Designing a minibinder against a TerB family tellurite resistance protein

Target, from Bacteroidota: MDLSHFFDHHKKKINKTYFIHLICVAKADGHLDEKEVEVLHRIGRRFGFTDAEIDVMFNAQKTEPYIPAYELRERFDEVYDVILMILADDIVEESELKVAKKFAVASGFTDSEIEILIPLLIDGVQQDQDDDILFKNFIKRKKTL

Starting binder: GRPLTVEEDIDAARAGLLAQLERRMARAVAFVRRRGPPTPADEEALESERPFLESLTQLQFRWRVRRIRARHRRAAQ

Predicted starting complex, target first:
Amino acid sequence: MDLSHFFDHHKKKINKTYFIHLICVAKADGHLDEKEVEVLHRIGRRFGFTDAEIDVMFNAQKTEPYIPAYELRERFDEVYDVILMILADDIVEESELKVAKKFAVASGFTDSEIEILIPLLIDGVQQDQDDDILFKNFIKRKKTL
Amino acid sequence: GRPLTVEEDIDAARAGLLAQLERRMARAVAFVRRRGPPTPADEEALESERPFLESLTQLQFRWRVRRIRARHRRAAQ
């Protein structure tokens, strides 16, 4: 399978649904500063959307509360996916950490779990670590809470 | 023993990421099956999961290739 040829019209529709979800999560606490908006625009552009399309999606989102995945591994996977999208340009700024934290809270993680999870994911993704290894490490560290 | 070429490193990364994608798909299928027979909504969700994971895997692969090439450039200096 050649990974460079995965994009098509179907994938853009799926990416739109996921990106709208990310917007809803980011807006859920009623506060989204200009730097966080910039983070979401960078992510949206990586999914292939123009800034105009992203603005339309931003303005349309009002009503669907996020419901976290039922299983812990799936909630971990959701945050892992956001970290992948943030780290695409290898820069981790405070605004990117704020967006990642909001998504982790929405995924059902406590503040103490997030203090472990986000640094572990950032370091692990930057070191090209396997997601199963990262999950096992998260579980191991979580036991010390 | 010998260091991998840049192309061998890239091929290994590709294989690893495809394996990771298949493991995530297997978990999604197992999760759906645990709740009894799949509903039409379950089937639609599974149908959407693979293209989404493929998009993330493609992004991840692009960044791994960049890091692999950077490491090989440093080693050649």

All structures and binding effects described here are computed, not measured.

1. Do the binder mutations Q20I, R24I and L56I hurt or help predicted binding? They hurt badly, leaving no reliable pose. On the binder's first helix, Gln20 hydrogen-bonds to target Tyr80 and Arg24 pairs with target Asp77 and Asp81; on its second, Leu56 rests against Asp81 and Met85. Isoleucine cannot supply those polar bonds, a likely cost. The starting design remains the parent, the best design so far.

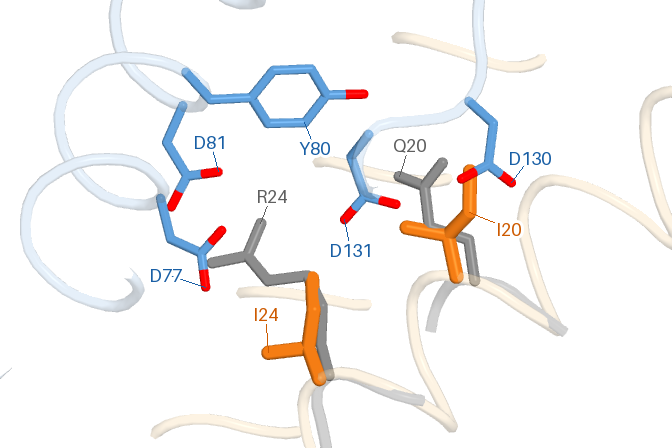
R24I and Q20I laid onto the parent's pose near target Asp77, Tyr80 and Asp81, with old side chains gray, new ones orange and target residues blue. Each close-up shows one of several predicted models, with close polar atoms joined by dashes; some don't hold up in repeat predictions, and the text doesn't count them.

2. A colleague expects the R14L, Q58A, F61L mutant to bind more poorly than the parent; does the prediction agree? Yes, by a wide margin. Binder Arg14 only grazes target Leu3, but on the second helix Gln58 and Phe61 lie against target Phe7 and Leu3. The smaller replacements hold no lasting contact, the pose shifts, and binder Arg24 loses its salt bridge to Asp77.

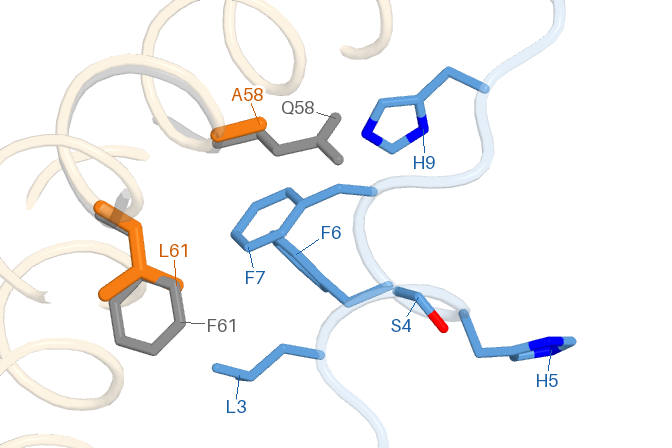
Q58A and F61L near target Leu3, Phe6 and Phe7.

3. Are R24H, R34Q and R50K predicted to strengthen or weaken binding? To weaken it greatly, with no dependable pose. Binder Arg50 has no steady partner, but Arg24 and Arg34 pair with the target's acids, Arg34 with Glu71. Histidine and glutamine probably lack the charge to stand in.

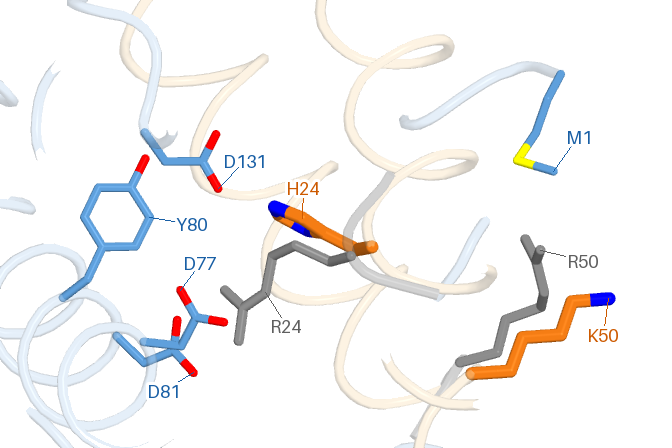
R24H and R50K laid onto the parent's pose, with target Asp77, Tyr80 and Asp81.

4. What should R14Y, R27Q, R34K and L56Y do to target engagement? Probably weaken it sharply, as no convincing pose emerges. Binder Arg27, on the first helix, forms salt bridges with target Asp77, Asp131 and Asp132, which neutral glutamine cannot. Tyrosine may also crowd the site of binder Leu56, though the effects cannot be separated.

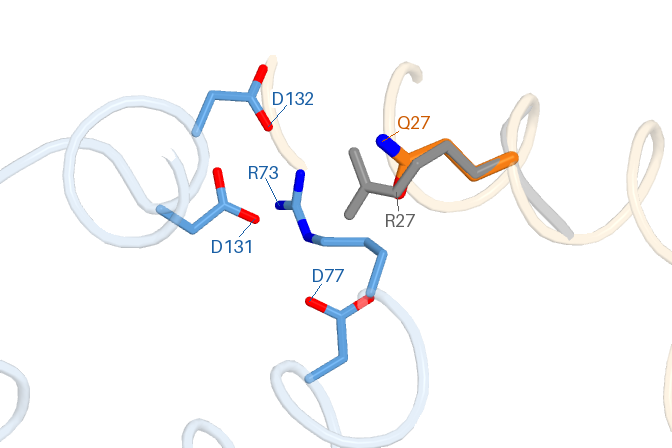
R27Q laid onto the parent's pose near target Arg73, Asp77, Asp131 and Asp132.

5. With S48M, W63V and R67Q on the second helix, would the complex be more or less stable? Less stable, in the model. Binder Met48 settles against target Ile14, which serine only brushed. But Val63 keeps only Ala88 of tryptophan's partners, losing Asp89, and Gln67 gives up arginine's salt bridge to target Asp128. These losses seem to outweigh the added packing.

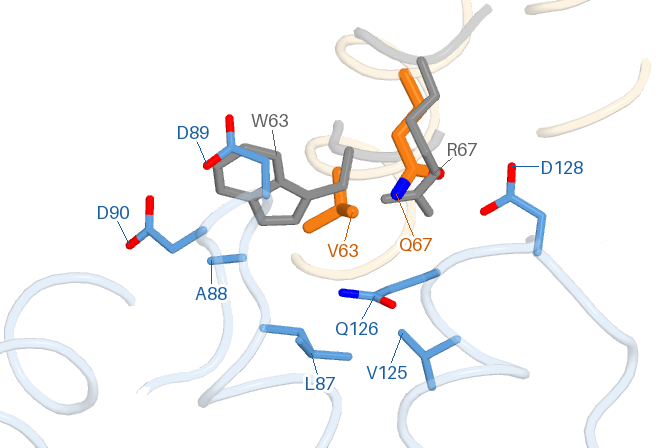
W63V and R67Q near target Ala88, Asp89 and Asp128.

6. Do E54R, L56K, Q58R and R64F hurt or help? They hurt predicted binding severely, and the pose becomes uncertain. Binder Glu54 pairs with target Lys11 and Arg64 with target Asp128, and the mutations remove the charges both pairings need. Lys56 and Arg58 would also bring charge near the target's nonpolar Met85 and Phe7.

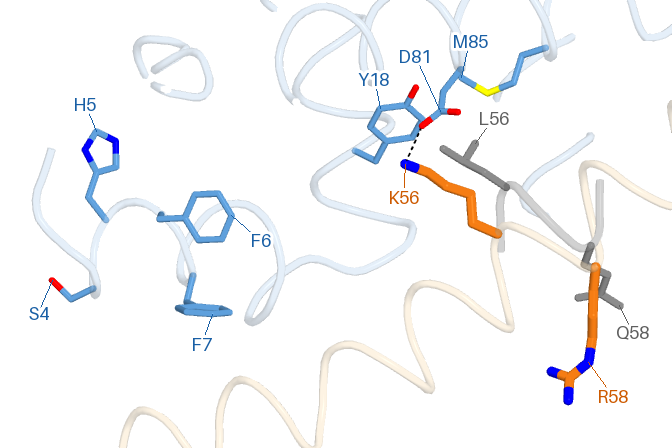
L56K and Q58R near target Phe7, Asp81 and Met85.

7. Is a colleague right to expect poorer binding from R14T with L59R? Yes, far poorer by prediction, with no trustworthy pose. Binder Arg14 contributes little contact, so suspicion falls on position 59 in the second helix. There leucine nestles against target Met85, a greasy neighbor ill suited to arginine.

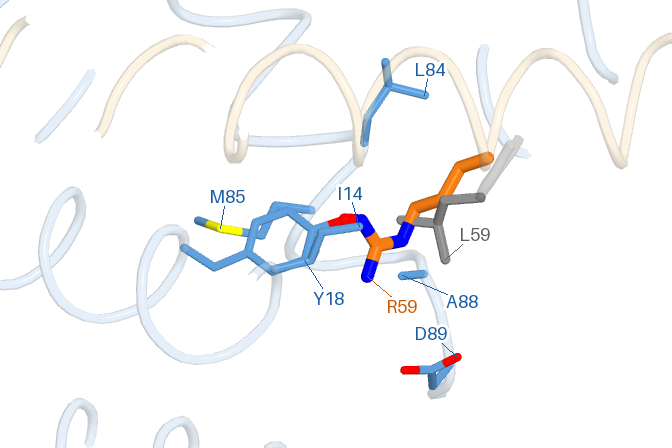
L59R near target Leu84, Met85 and Ala88.

8. Are E54Q and W63Q predicted to strengthen or weaken binding? To strengthen it greatly, and this mutant becomes the parent. Binder Gln63 still touches target Ala88 and adds a hydrogen bond to its backbone, suggesting that this loop welcomes a polar partner. Gln54 loses glutamate's contacts with target Phe6 and Lys11, so those appear dispensable. Binder Arg64 moves its backbone hydrogen bond from target Asp128 to Gln129.

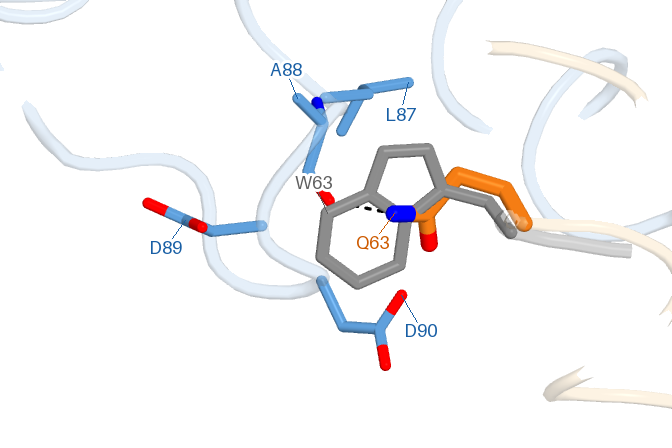
W63Q near target Ala88, Asp89 and Asp90.

9. What follows for engagement from R24I and Q60K? Probably a steep decline, in a different pose. Binder Ile24 leaves the target's acids for Phe7 and His10. Lys60 lies against target Ile14, whereas glutamine hydrogen-bonded to Tyr80 and touched Leu84. The original residues may help fix the binder's orientation.

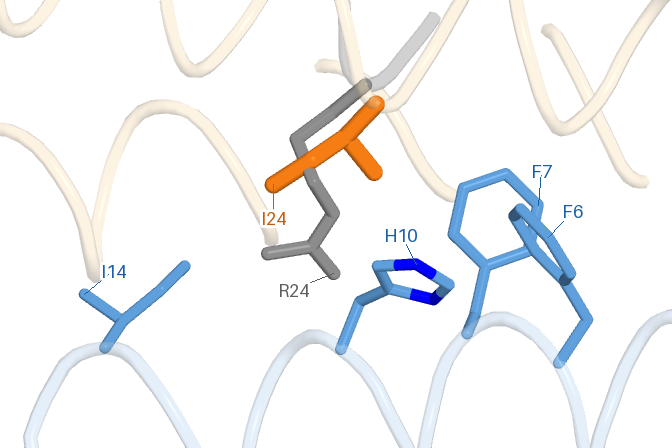
R24I near target Phe7 and His10, with the old binder laid onto the new pose.

10. Would E49K, P51I and R67K make the complex more or less stable? More stable, as modelled, giving a new parent. On the second helix, Ile51 adds target Lys11 to proline's contact with Ile14, and Lys49 hydrogen-bonds to target Tyr18 through its backbone. Lys67 drops arginine's salt bridge to Asp90 but keeps the one to Asp128. Binder Phe52 and Ser55 gain contact with target Met85 and Phe47. This extra packing may explain the gain, even though Arg24 lets go of Asp77.

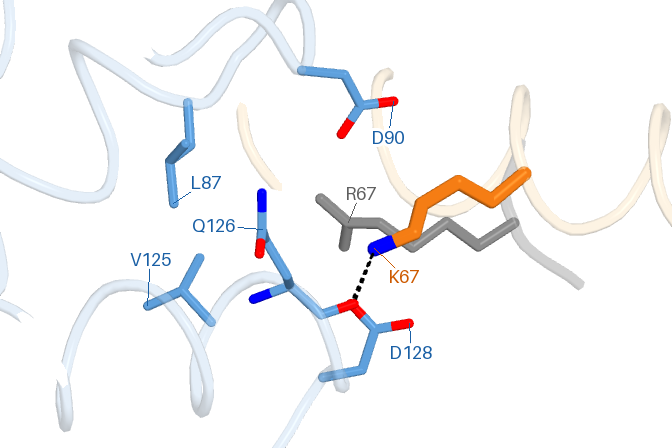
R67K near target Asp90, Gln126 and Asp128.

11. Do R24I, F31R, R34E and K67R hurt or help? They hurt predicted binding, and the binder docks differently. Ile24 trades a salt bridge with target Asp81 for packing on Asp81, Leu84 and Met85. Arg31 pairs with Asp131 and Asp132, leaving phenylalanine's seat on target Glu71, Arg73 and Glu74. Glu34 loses Glu71, as like charges would suggest, and Arg67 switches to Asp89. The new pairings apparently fail to compensate.

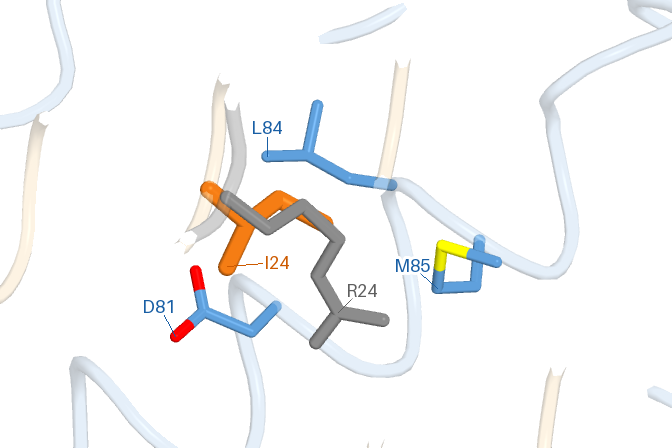
R24I near target Asp81, Leu84 and Met85, with the old binder laid onto the new pose.

12. A colleague expects V6L, D9E, S48Q and R62E to weaken binding; does the prediction agree? No, binding is comparable, and the parent is kept. Binder positions 6, 9 and 62 make no lasting target contact before or after, and Gln48 rests on target Ile14 much as serine does.

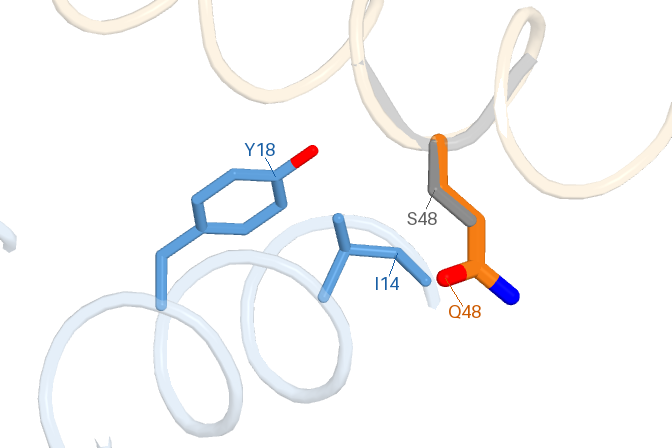
S48Q near target Ile14 and Tyr18.

13. Are A28E, R33E, Q54E and Q63R predicted to strengthen or weaken binding? To strengthen it, and all are carried forward. Binder Gln63 hydrogen-bonds to target Asp90 in the parent. The longer, positive Arg63 pairs with Asp90 and Asp128, touches Ala88 and bonds to the backbone of Val125, making it the likeliest contributor. Binder Arg24 also regains Asp77. Positions 33 and 54 stay out of contact, while Glu28 sits near the like charges of target Glu74 and Asp77.

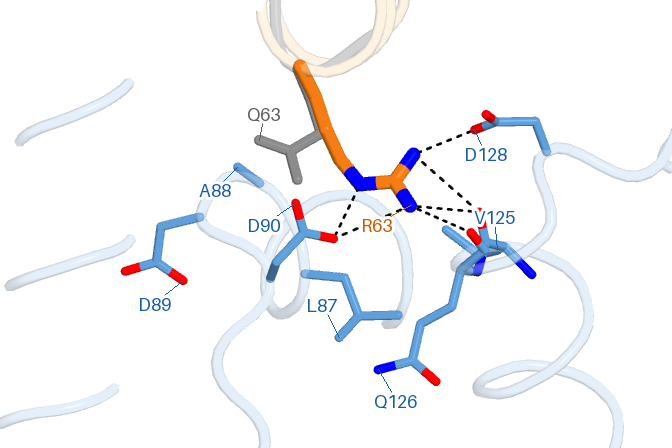
Q63R near target Ala88, Asp90, Val125 and Asp128.

14. What should R24W, R27Q and R35Q do to engagement? Probably weaken it drastically, with no credible pose. Each removes a first-helix arginine that pairs with target acid, including Arg35 with Glu74. Neutral side chains seem a poor match for so negative a surface.

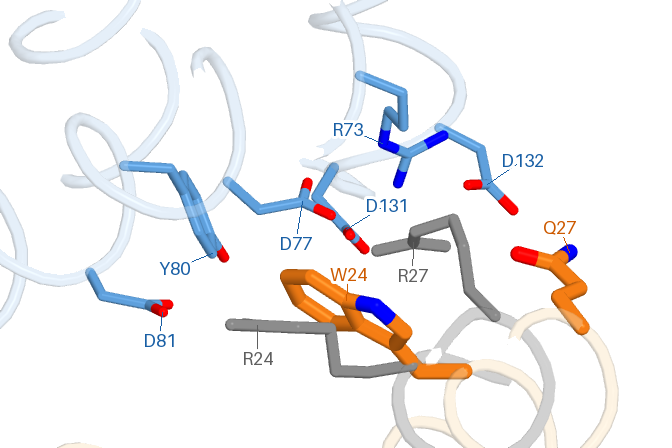
R27Q and R24W near target Asp77, Asp81, Asp131 and Asp132.

15. With R24M, F31Y, S55I and K67N, would the complex be more or less stable? Much less stable, by prediction. Binder Met24 and Asn67 merely skim the acids their predecessors paired with. Ile55 gains target Phe7 but forfeits serine's hydrogen bond to Asn15. Tyr31 bonds to the backbone of target Glu74 but leaves Glu71 and Arg73. The lost polar contacts plausibly dominate.

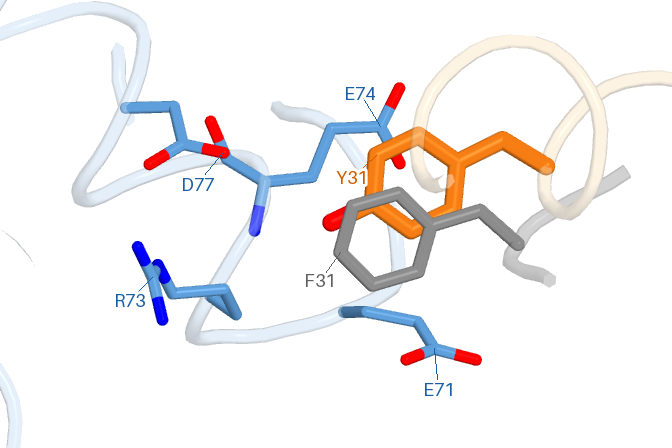
F31Y near target Glu71, Arg73 and Glu74.

16. Do I51E, R63L and R66K hurt or help? They hurt predicted binding heavily, and no reliable pose remains. Leucine cannot reproduce binder Arg63's salt bridges, and glutamate puts charge where Ile51 meets target Ile14. Lysine may also miss Arg66's hydrogen bond to the backbone of target Ala88.

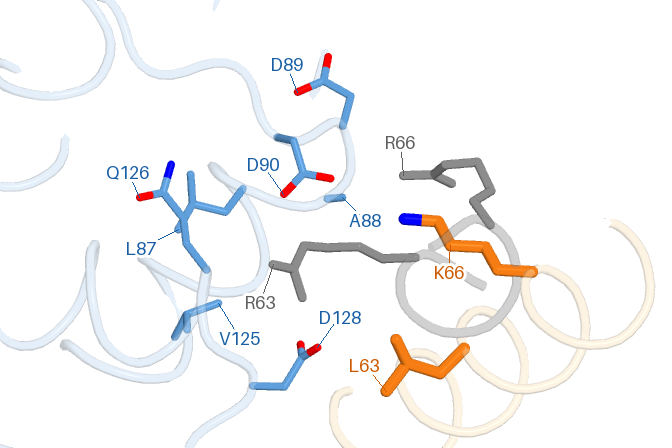
R63L and R66K laid onto the parent's pose near target Ala88, Asp90 and Asp128.

17. Is a colleague right to expect poorer binding from F31M, R35M, A45S and R64K? Yes, according to the model. Binder Met31 keeps only target Glu71 of the aromatic ring's partners, and Met35 loses Glu74. Lys64 touches target Asp128 without arginine's salt bridge, so charge alone may not suffice there. Position 45 only brushes Tyr18 either way.

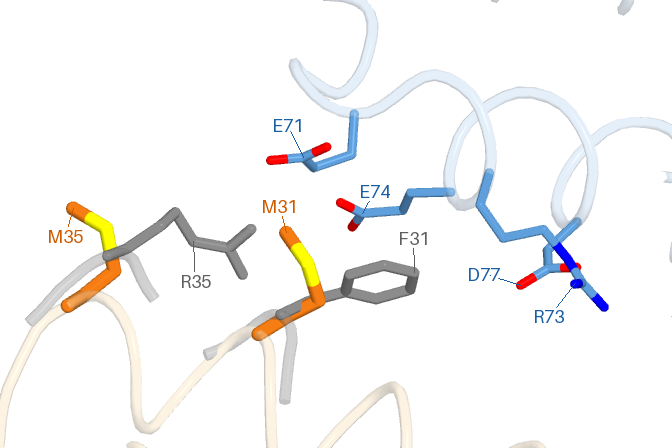
F31M and R35M near target Glu71, Arg73 and Glu74.

18. Are R23K and R24A predicted to strengthen or weaken binding? To weaken it. On the first helix, Lys23 keeps target Asp130 and Asp132 but misses Asp131, perhaps because it lacks arginine's broad tip. Ala24, short and neutral, loses Asp77 and Asp81 entirely.

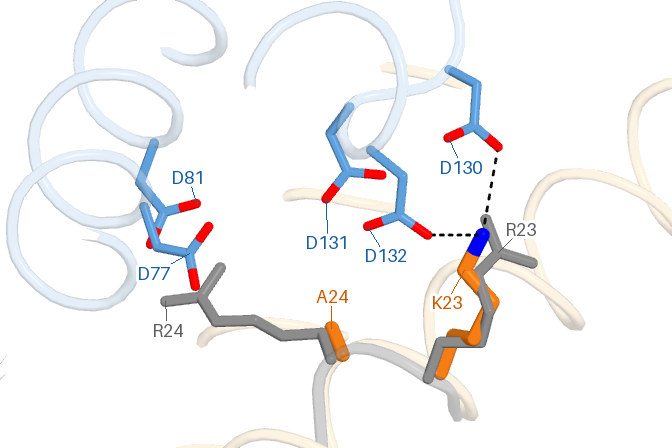
R23K and R24A near target Asp77, Asp81, Asp130, Asp131 and Asp132.

The best design is mutant 13, which also inherits from mutants 8 and 10. It is predicted to bind far better than the start, with a confidently modelled interface. Its net mutations are A28E, R33E, E49K, P51I, W63R and R67K.

Final binder: GRPLTVEEDIDAARAGLLAQLERRMAREVAFVERRGPPTPADEEALESKRIFLESLTQLQFRRRVRKIRARHRRAAQ

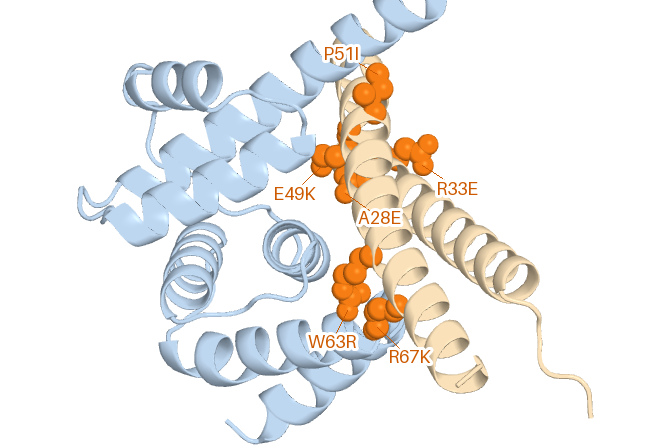
The final complex, with the target pale blue, the binder pale orange and side chains that differ from the start as orange spheres.

The predictions favor positive charge facing this target's acids, though mutations always came in groups, so individual roles are inferred. On the binder's first helix, that means arginine at 23, 24, 27, 34 and 35, with Phe31 lying across target Glu71, Arg73 and Glu74. On the second, it means Arg63, Arg64 and Lys67 toward target Asp90 and Asp128, with Arg66 bonding to the Ala88 backbone.

They also favor nonpolar Ile51, Phe52, Leu56 and Leu59 against the target's Ile14, Tyr18, Phe47 and Met85, supported by hydrogen bonds from Gln20 and Gln60 to Tyr80 and from Ser55 to Asn15. Binder positions 6, 9, 33, 54 and 62 look tolerant. The predictions argue against putting charge on the nonpolar patch, neutralizing the interface arginines or choosing a greasy residue at 63. Above all they favor keeping Arg24, since every mutant that replaces it fares worse.